# Substitutions at a two-helix minibinder's interface with a myxococcal cytochrome c

The most distinctive residue of this site is a histidine: the last residue of the target's Cys-Val-Ser-Cys-His stretch, the motif by which c-type cytochromes hold their heme. The target is cytochrome c from Myxococcia, possibly one domain of a longer protein, and the binder is a 71-residue minibinder.

Target sequence: MSLGLWLFTIGYSGYYFIFGTTTKNTVDKRVAVVLSSSDREFILDEMRGLLKGLRDIMEGLSKDNMKDISKALSNMGMKAAAHESHTLHRRLPIGFKMMGMGLRKKMDKLSTQLSQKKINRKQLLTELTTSMNTCVSCHSTYKIVTTYNSDKNPQRTKK

Starting design: QSEADLIDELYEAYRKMYKAFDAMADDDDDDDDDDDAAAEEFERELRKVIKAFNKLLAFLDFDDDDDDDDD

A model of the two together, with the target as the first chain:
């Protein structure tokens, strides 16, 4: 077994020990958020909107078009969440809501700052990359379940 | 054009993440095993997108700090 492979394996194992194993021991399992099938689909559609916003930002970066980036950020802001039902808001844990609202408010702030030329492209990317840690935090903390729901998800027939 | 290459890598990481998201959303069964596996795949692909963003940031920081050192 070559020494180079051993050093790489040790480094990779150290990474897993710090982030993977310790994190799993601290959080035995994700917090299950019980939603109706329709509320789950609404959350998924919101996530698709955020992903579309990310794609639009990447296209704006490629074309060096700050106007398009500012618009994409605005579309990821609080306006996009305006149609959330009252019932959905009550079912979501406060930590889930704080991360989601915090992200969307940050997107609105970045959109305004960019349109006012108060930040440049590098500052925007720094703030955006930091904000994406919120995406990881939420997905590491929460999972959405519908097995509790009387809707009866046709799981085995999904394509 | 190293920046353009990094933006292309970012876009490809995004496409894989979107596919993983669609798979997770489409394959949401009552079965916990399938649900956990799809969620782990999406999180893994999401982390790859963050890595791609960090690579672009490192390039821009190096370029801003560098006055003509060729890499």
């Amino acid at each position: 077994m070559s020494l180079g492979l051993w050093l790489f394996t040790i480094g990779y194992s150290g990474y897993y020990f710090i982030f993977g194993t310790t994190t799993k021991n601290t959080v035995d399992k994700r917090v299950a958020v019980v939603l109706s099938s329709s509320d789950r689909e609404f959350i998924l559609d919101e996530m698709r909107g955020l992903l579309k916003g990310l794609r639009d930002i990447m296209e704006g970066l490629s074309k060096d078009n700050m106007k398009d980036i500012s618009k994409a950020l605005s579309n990821m802001g609080m306006k996009a969440a305006a149609h959330e039902s009252h019932t959905l808001h009550r079912r979501l844990p406060i930590g889930f809501k704080m991360m989601g609202m915090g992200l969307r408010k940050k997107m609105d702030k970045l959109s305004t700052q960019l349109s006012q030329k108060k930040i440049n492209r590098k500052q925007l990317l720094t703030e955006l990359t930091t904000s994406m840690n919120t995406c990881v935090s939420c997905h590491s903390t929460y999972k959405i379940v519908t097995t509790y729901n009387s809707d009866k998800n046709p799981q085995r027939t999904k394509k | 054009q190293s920046e353009a290459d990094l933006i292309d890598e970012l876009y490809e990481a995004y496409r894989k993440m979107y596919k993983a998201f669609d798979a997770m959303a489409d394959d949401d069964d009552d079965d916990d095993d399938d649900d956990d596996a799809a969620a782990e795949e999406f999180e893994r692909e999401l982390r790859k997108v963050i890595k791609a963003f960090n690579k672009l940031l490192a390039f821009l920081d190096f370029d801003d700090d560098d006055d003509d050192d060729d890499d």

That histidine is His139 of the target, and in the starting model the binder's Phe42 rests against it. Around it the site is mostly helical, with greasy leucines and methionines bordered by arginines and lysines. The binder lays two helices across it. Helix 1 uses Tyr14, Phe21 and their neighbors against the target's Leu51, Met58 and Arg48. Helix 2 brings Leu46, Phe53 and Leu57 to the target's Val136, Met132 and Leu125. Acidic binder residues pair with basic ones at the edges.

Nothing here is measured: the structures are models, and each effect on binding is a computed judgment drawn from how a structure prediction model rated the interface. Each variant is compared with the baseline, the best design so far, which changes only when a variant is predicted to improve on it.

## Phenylalanine 21 to leucine and aspartate 64 to leucine

This double substitution is predicted to be strongly deleterious. In the baseline, Phe21 on helix 1 lies against the target's Leu44, Met47, Arg48 and Leu51, while Asp64, late in helix 2, forms a salt bridge with the target's Lys122. In the variant neither leucine is placed with confidence, so no new contacts can be read. Leucine lacks both the aromatic ring of phenylalanine and the charge of aspartate, which may be why both sites suffer, but the pair cannot be separated here. The baseline stays.

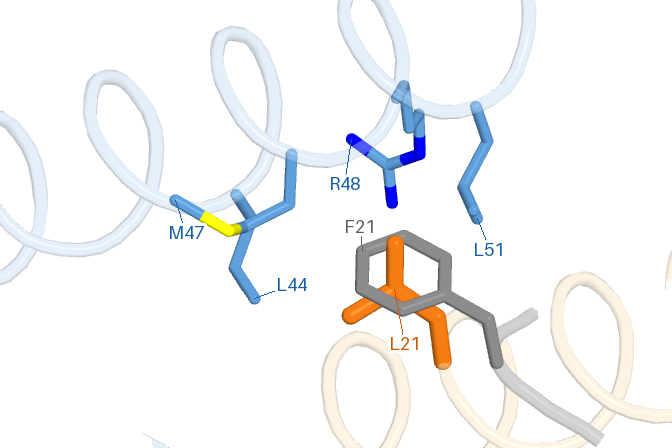
Phenylalanine 21 to leucine, with the old side chain in gray, the new one in orange and the target's Leu44, Met47, Arg48 and Leu51 in blue. Here and below, any dashes link polar atoms that lie close in one sampled model; the text goes by what most predictions agree on, which may be fewer bonds.

## Leucine 57 to isoleucine

The substitution of leucine 57 is predicted to be beneficial. This helix 2 residue sits over the target's Leu125, Thr126 and Thr129, and isoleucine keeps all three contacts. Elsewhere, the binder's Tyr14 now also meets the target's Leu54, and its Asp61 lies against Lys122. Isoleucine is as greasy as leucine and differs only in shape, so the contacts at position 57 itself do not explain the gain. The variant, with Ile57, becomes the baseline.

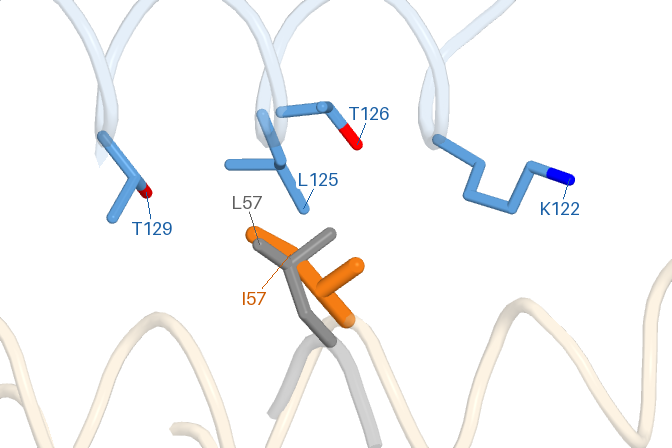
Leucine 57 to isoleucine, drawn with the target's Lys122, Leu125, Thr126 and Thr129.

## Glutamate 43 to threonine, valine 49 to isoleucine and leucine 60 to valine

Together, these three helix 2 substitutions are predicted to be strongly deleterious. Glu43 lies against the target's Val136 in the baseline; Thr43 only grazes Val136, His139 and Ser140. Ile49 keeps the contact with Met132 and adds Met58, and Val60 trades Lys122 for Arg121 and Leu125. Away from these positions, the binder's Met24 gains a backbone hydrogen bond to the target's Arg40, but Tyr14 loses Leu54 and Asp36 loses its salt bridge with Lys143. Threonine is shorter than glutamate and uncharged, which may weaken the hold at position 43, yet the contacts do not fully account for so large a drop. The baseline is unchanged.

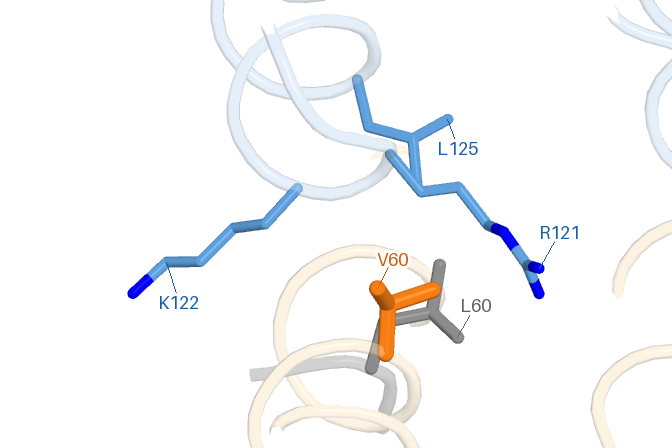
Leucine 60 to valine, drawn with the target's Arg121, Lys122 and Leu125.

## Alanine 25 to leucine, leucine 56 to phenylalanine and aspartate 64 to tyrosine

As a set, these are predicted to be strongly deleterious. Ala25, near the end of helix 1, sits against the target's Leu44 while its backbone hydrogen-bonds to Arg40. Leu25 still meets Leu44 but loses that hydrogen bond. Phe56 keeps Leu125 and reaches Leu61 as well, and position 64 has no lasting contact with the target before or after. The binder's Phe21 also loses Leu44, and Asp36 again loses Lys143. A plausible reading is that leucine is too large for the spot alanine fills, although the other two substitutions may share the blame. The baseline holds.

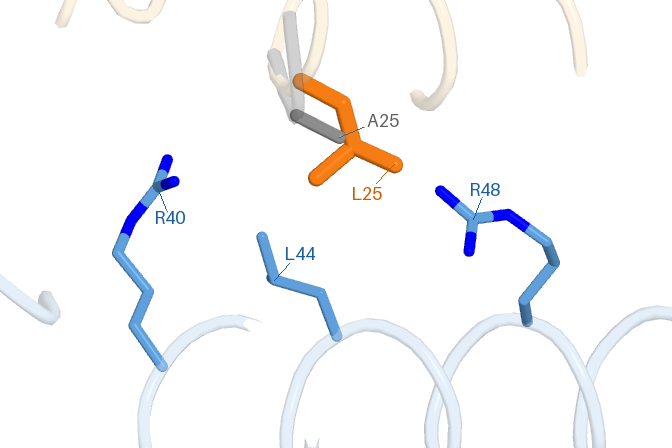
Alanine 25 to leucine, drawn with the target's Arg40, Leu44 and Arg48.

## Tyrosine 14 to phenylalanine, phenylalanine 42 to leucine and phenylalanine 53 to tyrosine

This trio of aromatic sites gives a variant that is predicted to be strongly deleterious. In the baseline, the Tyr14 side chain hydrogen-bonds to the backbone of the target's Leu51 and rests on Leu51, Leu54, Arg55 and Met58. Phe42 covers His139, and Phe53 is surrounded by Leu54, Met58, Leu125, Leu128, Thr129 and Met132. None of the three replacements is modelled with confidence. Phenylalanine has no hydroxyl with which to keep the Tyr14 hydrogen bond, which may contribute, but nothing here separates the three effects. The earlier baseline continues.

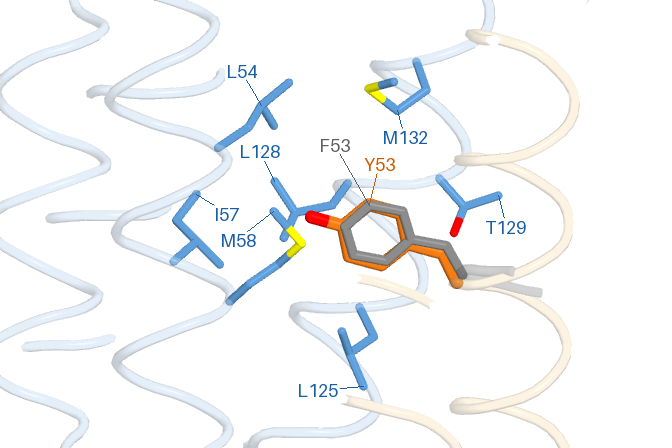
Phenylalanine 53 to tyrosine, drawn with the target's Leu54, Ile57, Met58, Leu125, Leu128, Thr129 and Met132.

## Glutamate 3 to leucine

Made alone, this substitution is predicted to be strongly deleterious. Glu3, at the start of helix 1, forms a salt bridge with the target's Arg121; Leu3 does little more than brush against it. The binder's Leu60 moves onto Arg121, but that does not make up the difference. The likely reason is that leucine offers the arginine neither a charge nor a polar group to pair with. Glu3 therefore stays in the baseline.

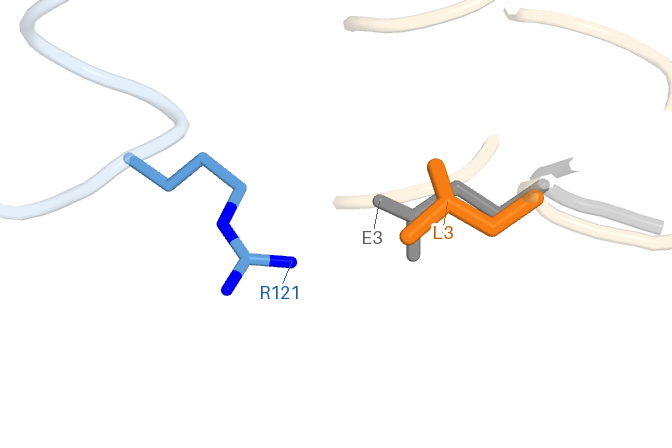
Glutamate 3 to leucine, drawn with the target's Arg121.

## Aspartate 22 to glutamine

This single substitution is predicted to be deleterious, though less severely than the loss of Glu3. Asp22, on helix 1, forms a salt bridge with the target's Arg48, and Gln22 makes no lasting contact with the target at all. Glutamine is polar but uncharged, so it probably cannot replace the attraction between aspartate and arginine. The baseline keeps Asp22.

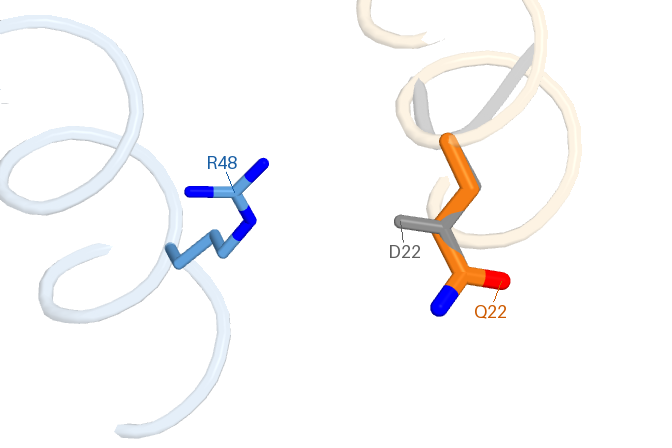
Aspartate 22 to glutamine, drawn with the target's Arg48.

## Glutamate 43 to asparagine and isoleucine 50 to phenylalanine

The pair is predicted to be strongly deleterious. Both residues are on helix 2, where Glu43 lies against the target's Val136 and Ile50 against Met132. After substitution neither side chain has a trustworthy position, so what replaces those contacts is unknown. Phenylalanine is bulkier than isoleucine and may not fit beside Met132, but the change at position 43 could matter as much. The baseline does not move.

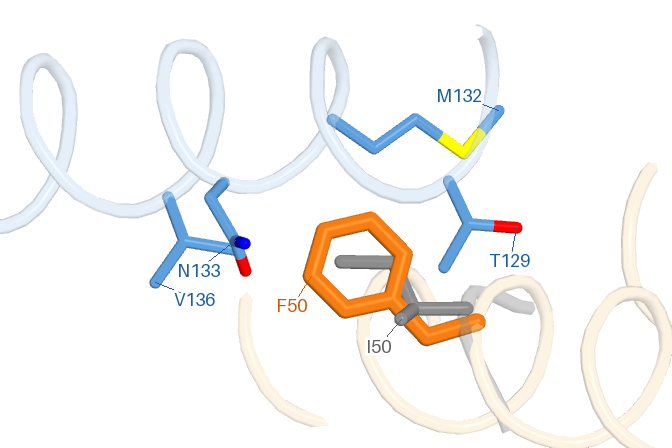
Isoleucine 50 to phenylalanine, drawn with the target's Thr129, Met132, Asn133 and Val136.

## Alanine 25 to glutamate and leucine 60 to tyrosine

These two are predicted to be strongly deleterious in combination. Ala25 again gives up a site where it touches the target's Leu44 and its backbone hydrogen-bonds to Arg40, and Leu60 gives up its contact with Lys122 near the end of helix 2. The model places neither new side chain reliably. As with leucine at position 25, the larger side chain may be the difficulty, but the tyrosine at position 60 clouds the comparison. The baseline remains in place.

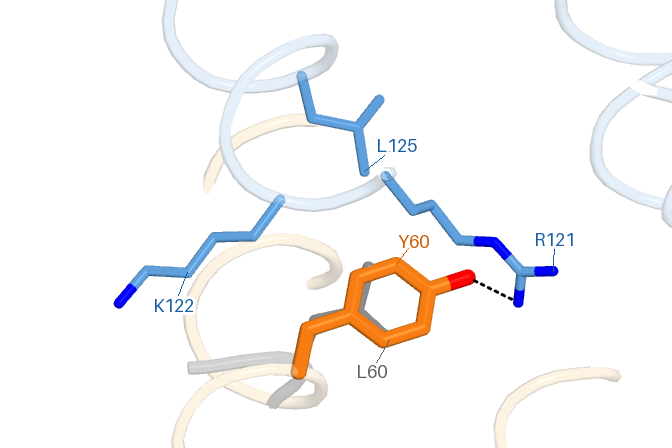
Leucine 60 to tyrosine, drawn with the target's Arg121, Lys122 and Leu125.

## Leucine 10 to valine and glutamate 43 to aspartate

Both substitutions are conservative, yet the variant is predicted to be strongly deleterious. Val10, on helix 1, keeps the contact that Leu10 makes with the target's Met58. Asp43 retains the negative charge of Glu43 but only skims Val136 and Ser140. Aspartate is shorter than glutamate, so it may simply reach less far; even so, these modest contact changes leave the size of the penalty largely unexplained. The baseline is retained.

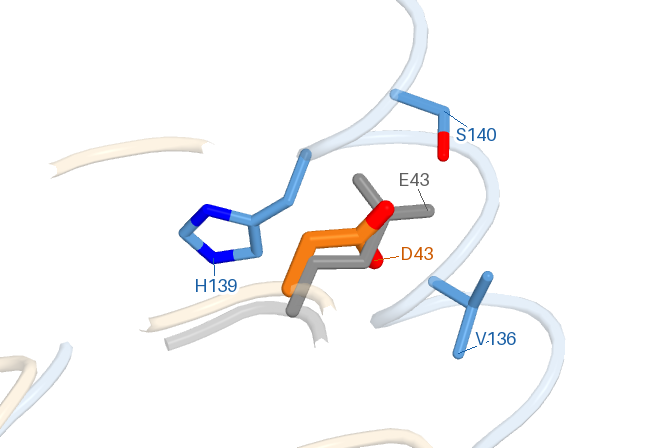
Glutamate 43 to aspartate, drawn with the target's Val136, His139 and Ser140.

## Phenylalanine 21 to serine

On its own, this substitution is predicted to be strongly deleterious. The ring of Phe21 covers the target's Leu44, Met47, Arg48 and Leu51 in the baseline, and the model finds no dependable placement for the serine that replaces it. Serine is small and polar, so it probably leaves this largely greasy patch uncovered. Because nothing else changes, the predicted loss belongs to position 21. Phe21 stays in the baseline.

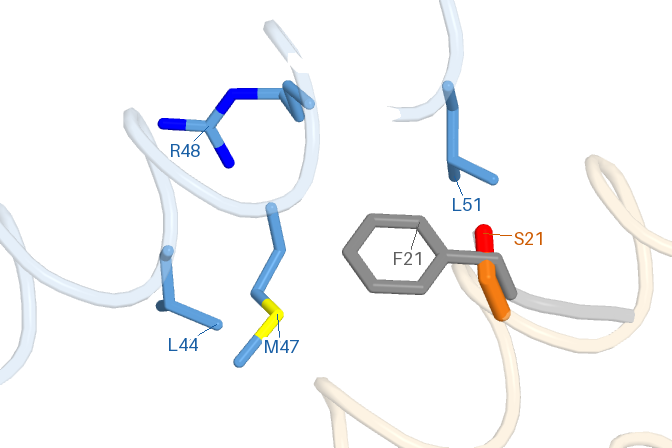
Phenylalanine 21 to serine, drawn with the target's Leu44, Met47, Arg48 and Leu51.

## Leucine 46 to phenylalanine and phenylalanine 53 to histidine

This helix 2 pair is predicted to be strongly deleterious. Leu46 rests on the target's Cys135 and Val136, close to the heme-binding histidine, and Phe53 is enclosed by Leu54, Met58, Leu125, Leu128, Thr129 and Met132. Neither Phe46 nor His53 is confidently positioned. Histidine is more polar than phenylalanine and may be poorly suited to so greasy a pocket, though the variant cannot tell that effect from the change at position 46. The baseline is kept.

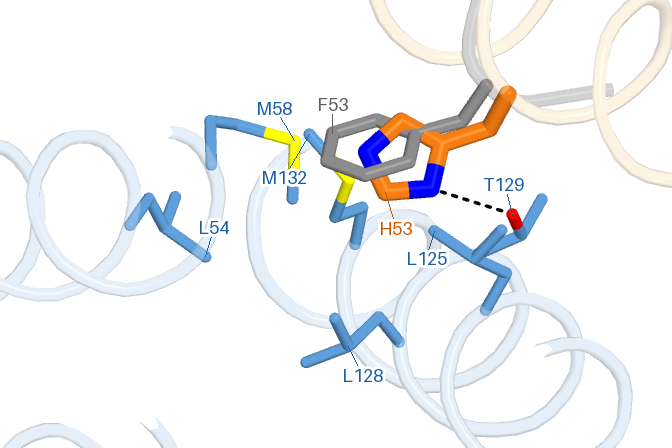
Phenylalanine 53 to histidine, drawn with the target's Leu54, Met58, Leu125, Leu128, Thr129 and Met132.

## Tyrosine 11 to phenylalanine and aspartate 30 to asparagine

The combination is predicted to be beneficial. Tyr11, on helix 1, sits on the target's Met58, and Phe11 keeps that contact while adding Glu59. In the loop between the helices, Asp30 has no lasting contact, and Asn30 just grazes Pro154. The whole pose shifts, and two contacts disappear: the binder's Phe21 with Leu44, and its Asp36 with Lys143. Phenylalanine keeps the ring but drops the polar hydroxyl, which may suit Met58, yet the shift and the second substitution prevent a firm assignment. The variant, now with Phe11 and Asn30, becomes the baseline.

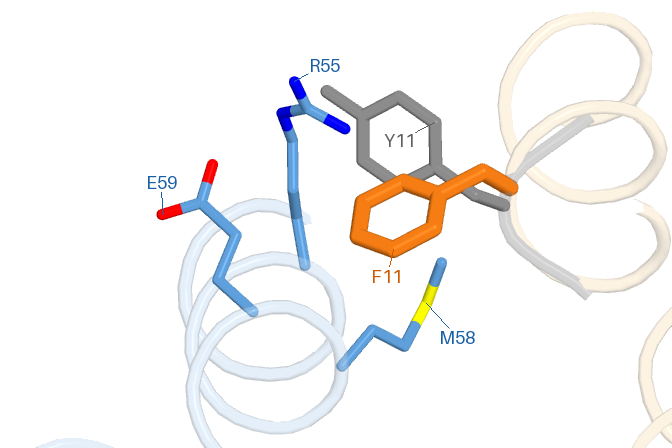
Tyrosine 11 to phenylalanine, drawn with the target's Arg55, Met58 and Glu59.

## Phenylalanine 11 to arginine, tyrosine 18 to aspartate and aspartate 29 to glutamate

Overall, this variant is predicted to be neutral. Arg11 stays on the target's Met58 and adds a salt bridge with Glu59 and a hydrogen bond to Ser62. Asp18, by contrast, scarcely meets Leu51, which Tyr18 covers in the baseline. In the loop, Glu29 loses the salt bridge that Asp29 makes with Arg40, but still touches Arg40, adds Thr146 and gains a backbone hydrogen bond to it. The binder's Phe53 also loses Leu54. New polar contacts may offset the lost ones, although the individual effects are hidden in the sum. With no predicted gain, the baseline stands.

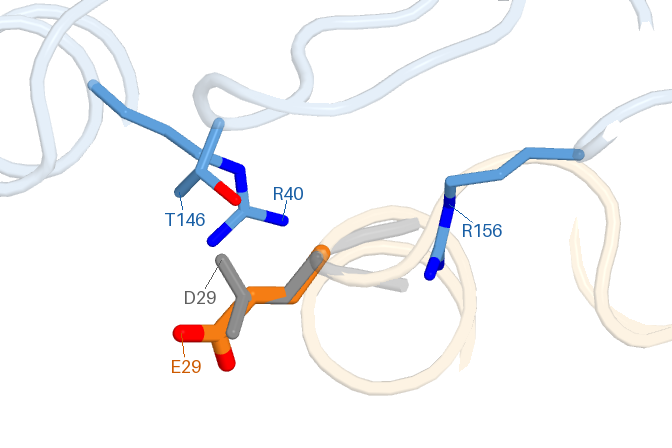
Aspartate 29 to glutamate, drawn with the target's Arg40, Thr146 and Arg156.

## Glutamate 3 to tyrosine and isoleucine 7 to valine

These helix 1 substitutions are predicted to be neutral together. Tyr3 gives up the salt bridge of Glu3 but still hydrogen-bonds to the target's Arg121 and lies against it. It also covers Leu61, and its side chain hydrogen-bonds to that residue's backbone. Val7 keeps the contact of Ile7 with Ser62. Elsewhere, the binder's Leu60 gains Arg121 and Phe53 loses Met58. Unlike leucine, tyrosine has a polar group to offer the arginine, which probably helps it stand in for glutamate. The baseline is not replaced.

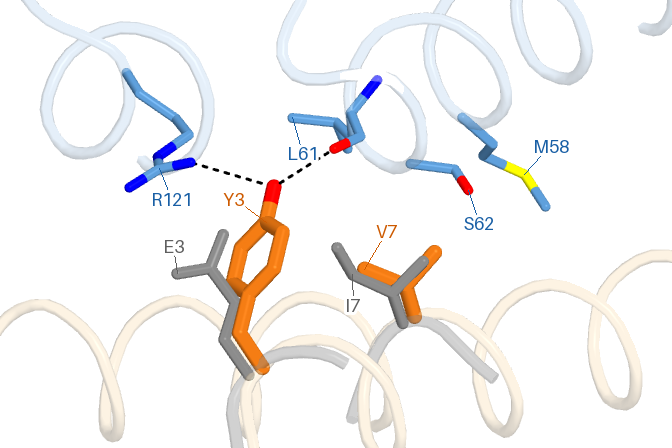
Glutamate 3 to tyrosine and isoleucine 7 to valine, drawn with the target's Met58, Leu61, Ser62 and Arg121.

## Aspartate 22 to glutamate, aspartate 29 to proline and alanine 39 to asparagine

This triple substitution is predicted to be beneficial. Glu22 preserves the salt bridge with the target's Arg48. Pro29, in the loop, loses the salt bridge with Arg40 but still lies against it. The clearest new contacts are on helix 2: Ala39 merely brushes Val27 and Arg30, whereas the Asn39 side chain hydrogen-bonds to Arg30 and to both the side chain and the backbone of His139. The binder's Phe21 regains Leu44, and Asn30 now hydrogen-bonds to Thr146, including its backbone. Asparagine brings a polar group that alanine lacks, a likely contributor, but the three substitutions are not tested apart. All three enter the baseline.

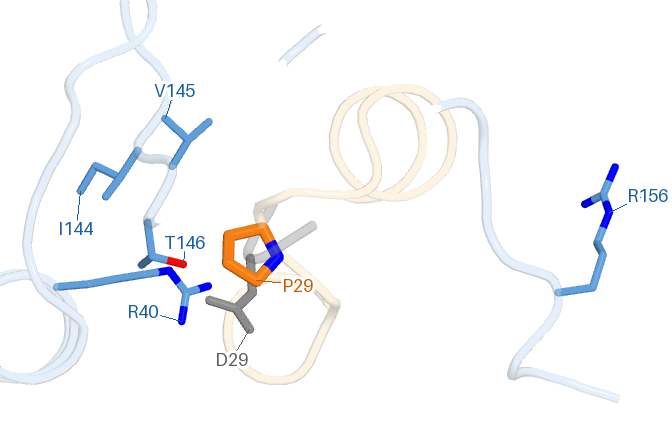
Aspartate 29 to proline, drawn with the target's Arg40, Ile144, Val145, Thr146 and Arg156.

## Phenylalanine 11 to leucine and aspartate 36 to glutamate

Here the outcome is predicted to be neutral. Leu11 keeps the target's Met58 but loses Glu59. On helix 2, Asp36 forms a salt bridge with the target's Arg30, while Glu36 loses it and comes close to Asp28, a target residue of the same charge. The binder's Asn39 loses its hydrogen bond to Arg30, and Ile7 gains Leu61. The poorer charge pairing at position 36 would be expected to cost something, so the even result is not explained by these contacts. The baseline persists.

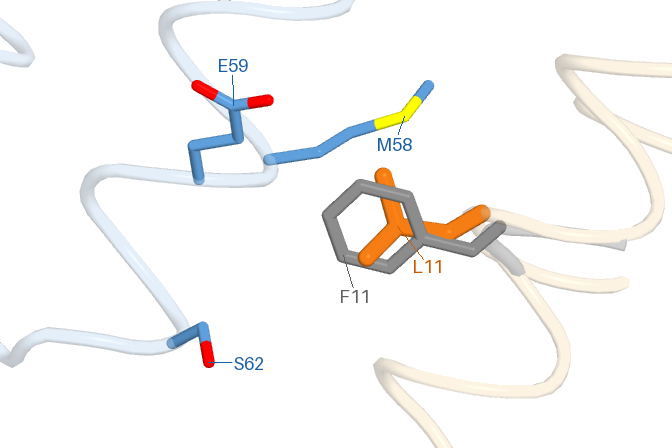
Phenylalanine 11 to leucine, drawn with the target's Met58, Glu59 and Ser62.

## Isoleucine 50 to leucine, phenylalanine 53 to tryptophan and leucine 56 to methionine

The three helix 2 substitutions are predicted to be deleterious as a group. Leu50 keeps its contact with the target's Met132. Trp53 holds on to Leu54, Leu125 and Leu128, and its side chain hydrogen-bonds to the backbone of Leu125, but it loses Met58, Thr129 and Met132. Met56 no longer makes the lasting contact that Leu56 has with Leu125. Tryptophan is larger than phenylalanine and may fit this enclosed site less well, though the loss at position 56 may matter too. The baseline keeps all three original residues.

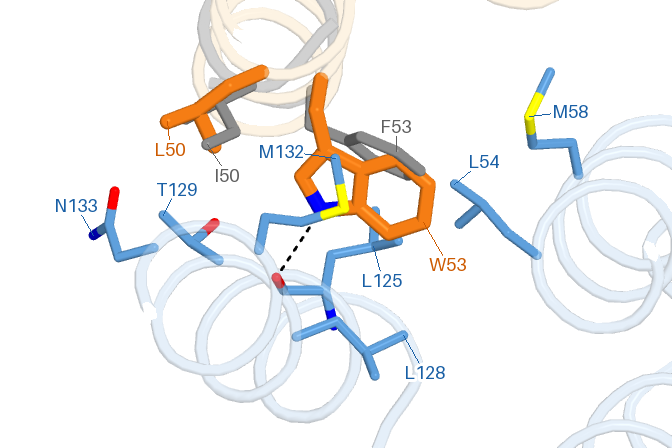
Phenylalanine 53 to tryptophan and isoleucine 50 to leucine, drawn with the target's Leu54, Met58, Leu125, Leu128, Thr129, Met132 and Asn133.

## Tyrosine 14 to arginine and leucine 60 to alanine

This pair is predicted to be deleterious. The Arg14 side chain retains the hydrogen bond to the backbone of the target's Leu51 and still touches Leu54, Arg55 and Met58, but it no longer covers Leu51. It also places a positive charge near Arg55, which is probably unfavorable. Ala60 hardly meets Lys122, the residue that Leu60 covers. The binder's Ile57 gains Thr126, while Arg47 loses Val136 and Phe53 loses Met58. The two substitutions cannot be weighed separately, and the baseline remains the design to beat.

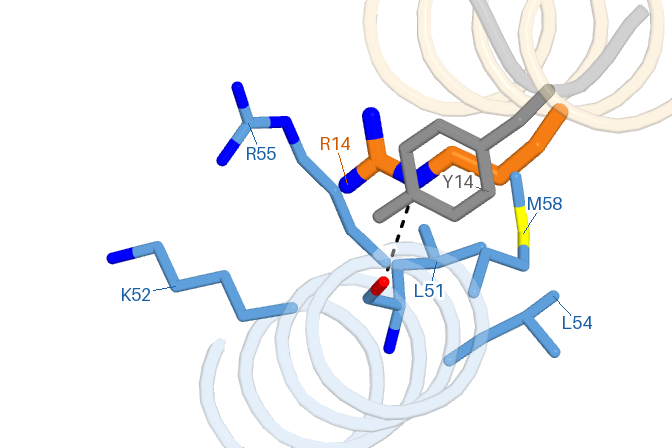
Tyrosine 14 to arginine, drawn with the target's Leu51, Lys52, Leu54, Arg55 and Met58.

## The best design overall

The best design is the baseline reached with Glu22, Pro29 and Asn39, which also carries Ile57, Phe11 and Asn30. It is predicted to be far better than the starting design, and its interface is modelled with confidence.

Final design: QSEADLIDELFEAYRKMYKAFEAMADDDPNDDDDDDAANEEFERELRKVIKAFNKLIAFLDFDDDDDDDDD

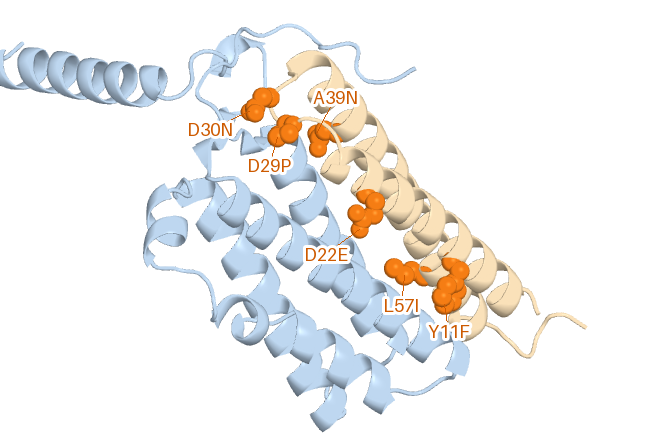
The whole final complex, with the target in pale blue, the binder in pale orange and the side chains that differ from the start as orange spheres.

## What this target wants from a binder

The predictions favor a greasy core with matched charges around it. Position 21 has the clearest requirement: phenylalanine over Leu44, Met47, Arg48 and Leu51, since serine alone is predicted to be strongly deleterious and leucine fares no better in company. Position 53 also appears to need phenylalanine among Leu54, Met58, Leu125 and Met132; tyrosine, histidine and tryptophan all appear in losing variants, though never alone. Tyrosine looks well suited to position 14, where it combines a hydrogen bond with broad contact, and isoleucine is favored over leucine at position 57.

At the edges, charge and polarity matter. Position 22 needs an acid facing Arg48: glutamine alone is predicted to be deleterious, while glutamate keeps the salt bridge. Position 3 needs a partner for Arg121, glutamate or perhaps tyrosine, but not leucine. Asparagine at position 39 is promising for its hydrogen bonds to Arg30 and His139, although its own share of the gain is untested.

Some cautions are less certain because they rest on combined substitutions. Large side chains at position 25, and any of the replacements tried for Glu43, are best avoided. Position 11 seems more tolerant: phenylalanine arrives with a predicted gain, and arginine and leucine appear in neutral variants. Overall, the predictions favor keeping the aromatic and aliphatic core intact, giving the target's arginines acidic or polar partners, and keeping positive charge away from Arg55.